# A minibinder for a (p)ppGpp pyrophosphohydrolase

The starting design is a 66-residue minibinder that lays two helices against a largely helical face of its target, guanosine-3',5'-bis(diphosphate) 3'-pyrophosphohydrolase / GTP pyrophosphokinase from Alphaproteobacteria. All structures and outcomes here are computed, and binding has not been measured.

Target: MTHHDTLRRITEAFDFAAKVHSGQTRKGHAAEPYVNHVADVAARLARSPHATETTVIAAILHDTVEDTDHSIEEIAARFGAEVAAYVAEVTDDSTLDRAEQRRRQVEDAAHKSDGAKRIKLADKASNLTALAESPPHFWDIGRKRDYLAWARAVAEGLRGVDPVLERDFDEAAQRAEKALGL

Starting binder: SIDEEFEELLEDLSDHLTPEQLKLLLKILIPYFANQNGDFFPFDEERFERRVDRFIRRFARRRRRR

Structure prediction before any mutation:
């Protein structure tokens, strides 16, 4: 794999994600473009010595199927089966309500592939950093605290896979804890 | 060399990316390639931000000359 080929594939994935999330914003008061979230997740993942081209691409694309008109089949056709498999592992079942989706994330965490575990650690770290710095403006404190507790429960199933990403998650969780008065 | 390869690729694809989006992409690529070359962090955020900002300034100047 050449540096040029890797640059091309990652850049193409980012361009695709930027198009898919065009006009989509994050829930905090800053209303940042949603592409900032996927970039943060991929950047956190990229700091791991275990990061691969396919896990970085999957992190960029991890929300491109959930609640969109795009499909896992499209991801596989554009970016390959391994990328699509990771995206599928981190996409919630849209037929379930929110409470069931959250419970499933806790129950299933330990059974995910190592790549999906790494993506999920980076995703939760990004979300907890946002919770500390620019929380969803319509959430009360109890809902924010419940989110932190839930993210920690999911992360327990992800332990043992990547010390760098686990430390990053723990630091994000500590920052959120402080911001929430805990 | 990575700067040159990246700039050539981005010129081919860049009609779709703003300078802000290019900064985000570089925040992914630089640590990724640092790890692939055997450079194990500690991550120096200030040094990283300066590298990203320099790269974006070079890219913006090249687009204006077109």
């Amino acid at each position: 794999m050449t540096h040029h080929d890797t640059l091309r594939r990652i850049t193409e994935a980012f361009d695709f994600a930027a198009k898919v999330h065009s006009g989509q914003t994050r829930k905090g008061h800053a209303a940042e473009p949603y592409v900032n979230h996927v970039a943060d997740v991929a950047a956190r993942l990229a700091r791991s010595p275990h990061a691969t081209e396919t896990t970085v691409i999957a992190a960029i694309l991890h929300d491109t199927v959930e609640d969109t008109d795009h499909s896992i089949e499209e991801i596989a056709a554009r970016f390959g089966a391994e990328v699509a498999a990771y995206v599928a592992e981190v996409t919630d079942d849209s037929t379930l309500d929110r409470a069931e989706q959250r419970r499933r994330q806790v129950e299933d965490a330990a059974h995910k592939s190592d790549g999906a575990k790494r993506i999920k650690l980076a995703d939760k770290a990004s979300n907890l950093t946002a919770l500390a710095e620019s929380p969803p403006h319509f959430w009360d404190i109890g809902r924010k605290r419940d989110y932190l507790a839930w993210a920690r429960a999911v992360a327990e199933g992800l332990r043992g896979v990547d010390p760098v990403l686990e430390r990053d998650f723990d630091e994000a969780a500590q920052r959120a804890e402080k911001a929430l008065g805990l | 060399s990575i700067d040159e390869e990246f700039e050539e690729l981005l010129e081919d694809l860049s009609d779709h990316l703003t300078p802000e989006q290019l900064k985000l992409l570089l925040k992914i690529l630089i640590p990724y390639f640092a790890n692939q070359n055997g450079d194990f962090f500690p991550f120096d955020e200030e040094r990283f931000e300066r590298r990203v900002d320099r790269f974006i300034r070079r890219f913006a100047r090249r687009r204006r000359r077109r």

Binder helix 1 runs along target L7, R8 and T11. Helix 2 covers a nonpolar patch around target I10 and F14 and reaches the target loop at S48 to T52.

Below, residues belong to the binder unless marked as the target's. Each candidate is built on, and compared with, the best design so far.

## The nonpolar patch and its borders

What does L17->A + I28->A do?

Prediction: The complex is greatly destabilized. L17 originally touches target F14, while I28 nestles among target F14, A39, A42, A43 and I60. With both shortened, the binder cannot be placed reliably, probably because too much nonpolar surface is gone.

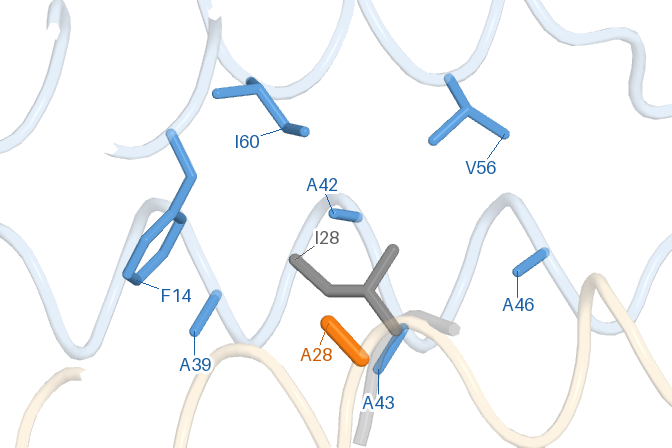
I28->A near target F14, A39, A42 and I60, with the old side chain gray, the new one orange and target residues blue. Dashes in these pictures mark polar contacts in a single prediction; some don't hold up in repeat predictions, and the text doesn't count them.

How does Y32->A + N35->D fare?

Prediction: The modelled interaction gets weaker. Y32 fills a pocket lined by target T6, I10, A51, T52, E53 and V56, whereas alanine only grazes target I10 and A46. D35 loses asparagine's hydrogen bonds to the target backbone at A46 to S48. Either loss could be responsible.

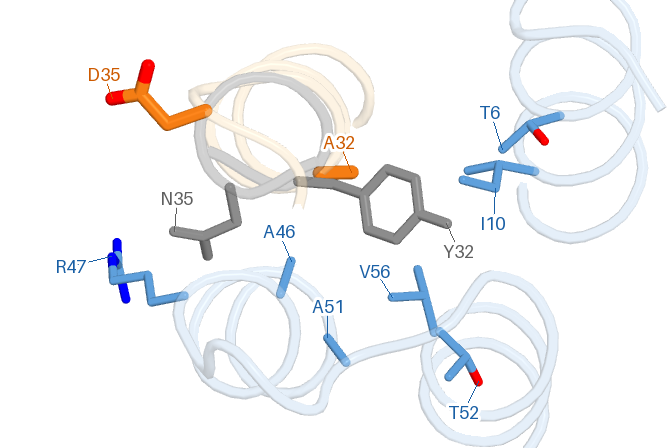
Y32->A + N35->D with target T6, I10, A46, R47 and V56.

What follows from E5->L + L17->N?

Prediction: The calculation rates it about the same, and neither change is kept. Position 5 gives up only glancing contacts, and N17 leaves target F14 to brush target D15. This tolerance suggests that I28 was the costlier loss in the double alanine candidate.

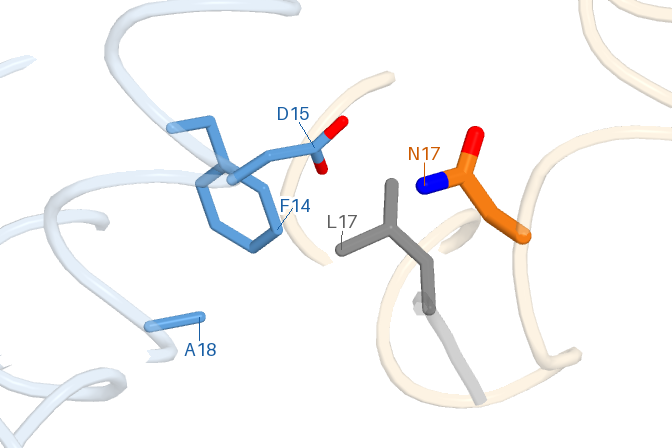
L17->N beside target F14, D15 and A18.

What about L13->Y + Y32->F?

Prediction: This is expected to be a stronger binder, and both changes carry forward. Y13 keeps leucine's contact with target T11 and extends to target D15. F32 fills the same pocket without tyrosine's hydrogen bond to the target E53 backbone, so the ring seems to matter more than the hydroxyl.

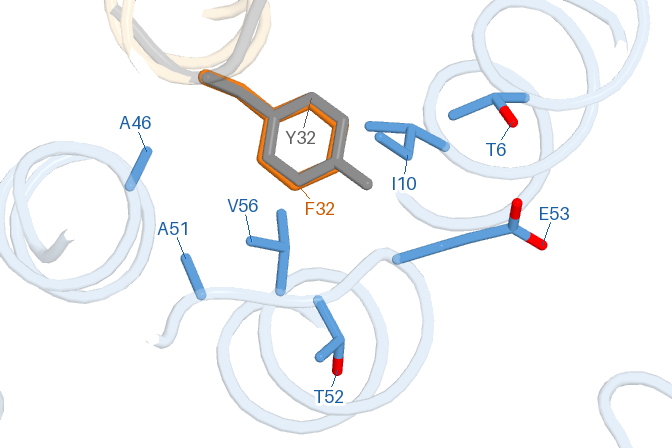
Y32->F among target T6, I10, E53 and V56.

Does Q36->Y + F40->I make a difference?

Prediction: The modelled interaction is essentially unchanged, so the pair is set aside. Position 36 trades a hydrogen bond to the target A51 backbone for contact with target H3, perhaps an even exchange. Neither side chain at 40 steadily engages the target.

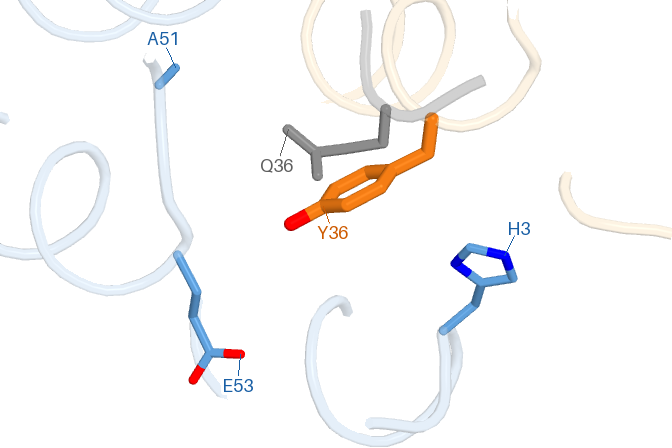
Q36->Y near target H3, A51 and E53.

## Around target T11 and F14

What is the effect of Q21->K + L25->I?

Prediction: The calculation disfavors it. K21 leaves target F14 for a salt bridge with target D15, which Y13 stops touching. I25 retains target F14 but loses target T11. The new charge pair apparently cannot make up for the lost packing.

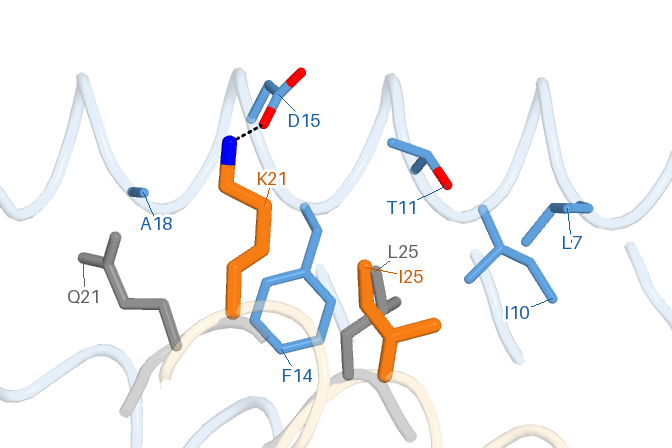
Q21->K + L25->I with target T11, F14 and D15.

How does L25->Q + F43->Q compare?

Prediction: A weaker binder is expected. Q25 stays against target F14 and hydrogen-bonds to target T11, but burying an amide may cost more than that bond returns. Q43 only skims target R47, where the phenylalanine ring rested.

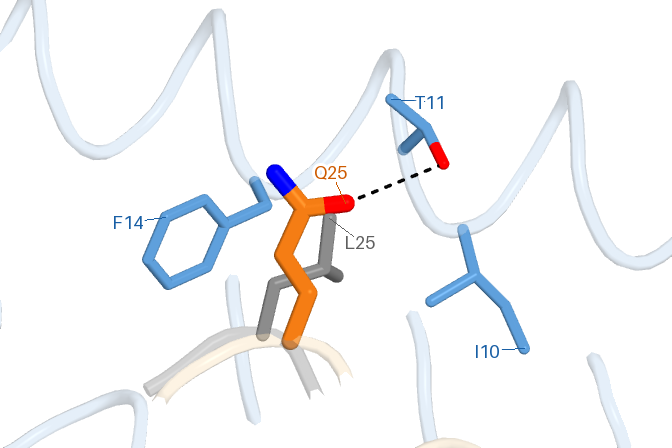
L25->Q beside target I10, T11 and F14.

What happens with F6->Y + Q21->M?

Prediction: The pair destabilizes the modelled complex. Either ring at 6 lies against target L7, and M21 keeps target F14 while adding target A18. L9 loses target T11, but the contacts offer no clear explanation.

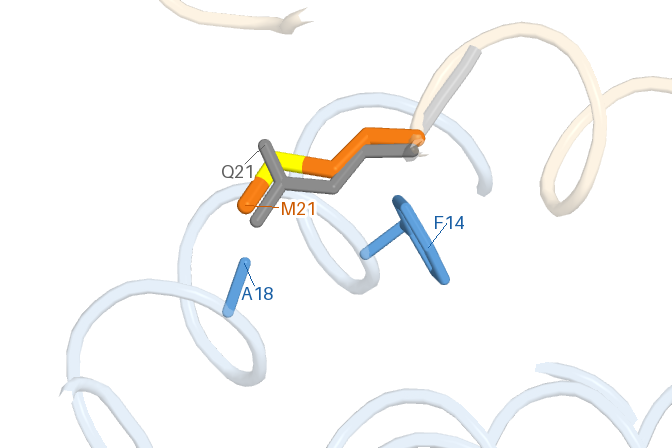
Q21->M next to target F14 and A18.

## The target's first helix and the opposite flank

What does F6->Y + P31->S do?

Prediction: The calculation favors it, making it the best design so far. Y6 still meets target L7, while S31 replaces proline's contact with target A46 with light touches in that area. Elsewhere, D12 gains a salt bridge to target R8. Removing proline may relax helix 2, though neither change is tested alone.

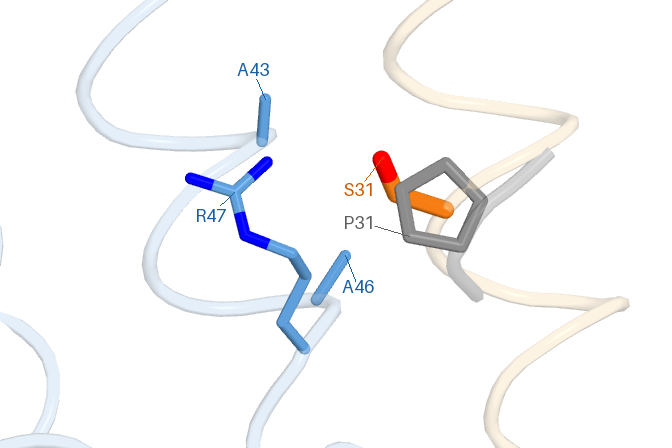
P31->S near target A43, A46 and R47.

How does E5->A + L9->Y fare?

Prediction: The modelled interaction gets much weaker. In the best design so far, E5 hydrogen-bonds to the target H4 backbone and leans on target L7; alanine does neither. Y9 keeps leucine's contacts with target L7 and R8, but its bulk may shift helix 1, since the D12 salt bridge disappears.

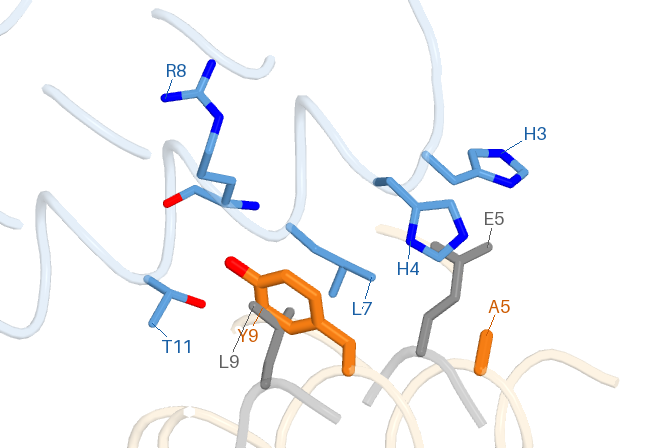
E5->A + L9->Y with target H4, L7 and R8.

What about E5->S + Q21->S?

Prediction: This is expected to be a far weaker binder. S21 still touches target F14, but S5 loses hold of target H4 and L7. Shortening E5 is a recurring suspect, although it never changes alone and leucine was tolerated there in the starting design.

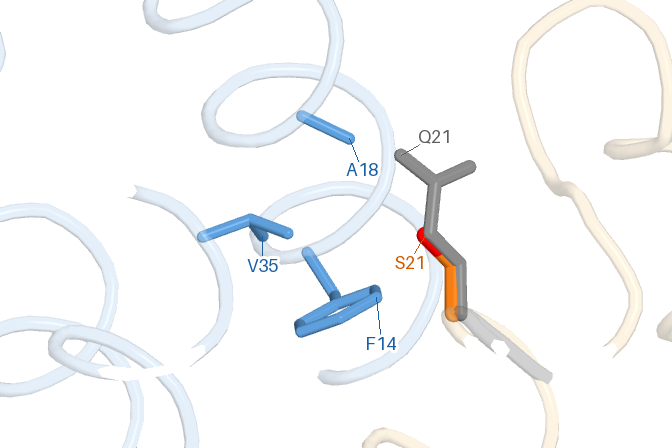
Q21->S beside target F14, A18 and V35.

What comes of D12->I + L29->H?

Prediction: The calculation strongly disfavors it. I12 cannot form the salt bridge to target R8. H29 keeps leucine's contacts with target L7 and I10 and adds a hydrogen bond to target T11, yet a polar ring probably suits this greasy spot poorly.

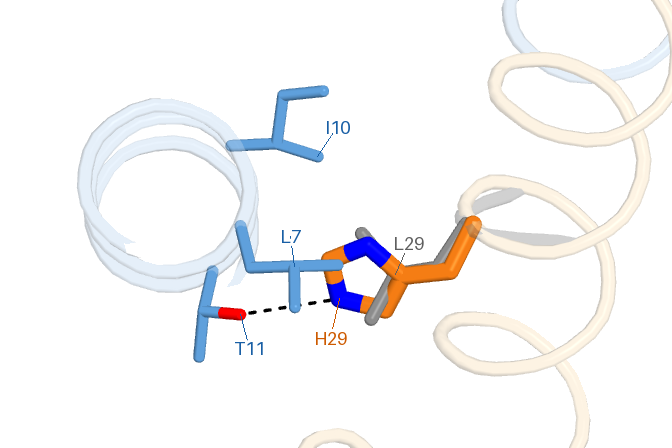
L29->H among target L7, I10 and T11.

## The target loop and the helix leading into it

What is the effect of L17->I + N35->E?

Prediction: The complex is sharply destabilized. I17 slips off target F14. E35 stays against target R47 but loses the hydrogen bonds to the target backbone, plausibly because a carboxylate, unlike an amide, cannot donate to carbonyl oxygens.

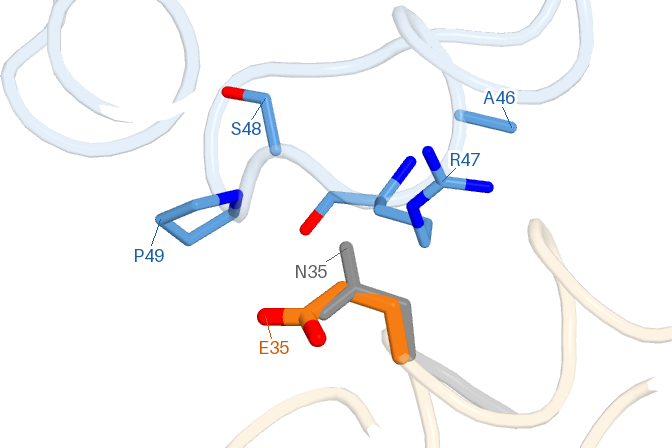
N35->E beside target A46, R47, S48 and P49.

How does L9->T + N35->S compare?

Prediction: The modelled interaction gets stronger, and both changes are kept. Position 9 shifts from target L7 and R8 to target T11. S35 preserves hydrogen bonds to the backbone of target A46 and S48, consistent with a preference for a donor here. F40 also settles against target R47.

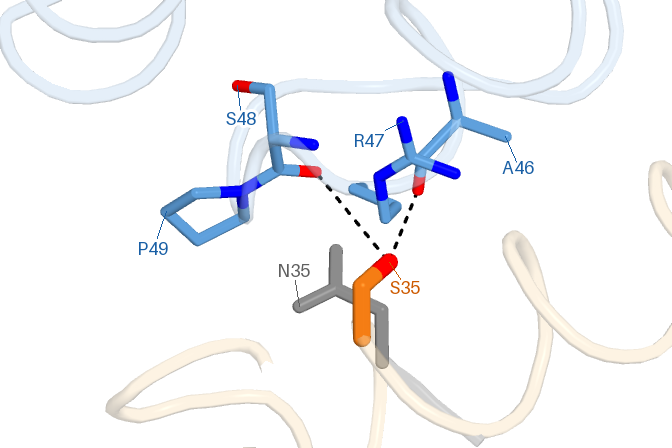
N35->S beside target A46, R47, S48 and P49.

What happens with H16->D + I28->T?

Prediction: A much weaker binder is expected. T28 retains target A42 but loses target F14, A39 and I60, likely leaving the patch underfilled. D16 gives up histidine's faint contacts with target D15 and K19, and may be repelled by the former.

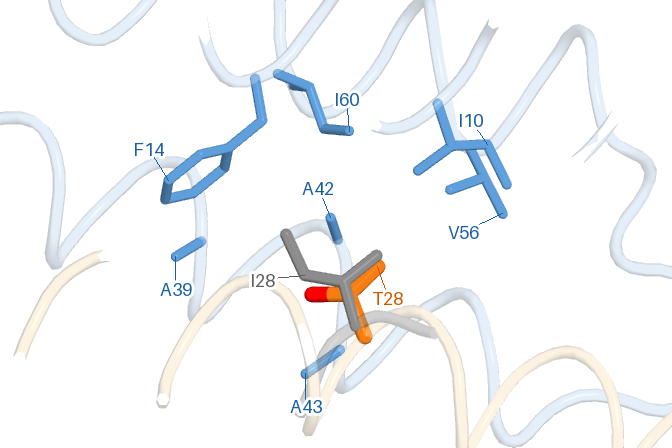
I28->T among target F14, A39, A42 and I60.

## What this target wants

The best design overall carries F6->Y + L9->T + L13->Y + P31->S + Y32->F + N35->S. It is predicted to bind far more strongly than the start, with a confidently modelled interface.

Final binder: SIDEEYEETLEDYSDHLTPEQLKLLLKILISFFASQNGDFFPFDEERFERRVDRFIRRFARRRRRR

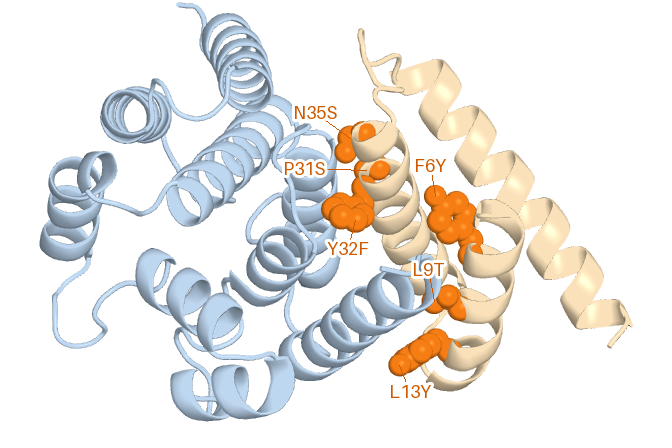
The final complex, with the target pale blue, the binder pale orange and changed side chains as orange spheres.

Because changes come in pairs, preferences at single positions are inferences. The predictions favor a nonpolar core on helix 2: L24, L25 and I28 around target F14, L29 against target L7 and I10, and aromatic rings at 32 and 33 near target T6. Beside it, they favor a neutral hydrogen-bond donor at 35 for the target backbone, and serine over proline at 31.

On helix 1, the favored design has E5 reaching target H4, tyrosines at 6 and 13, a compact residue at 9, and an acidic D12 near target R8.

The predictions argue against shrinking 28 or 32, making 25, 28 or 29 polar, or placing an acid at 35. An added hydrogen bond or salt bridge does not ensure a predicted gain, especially where it replaces nonpolar packing.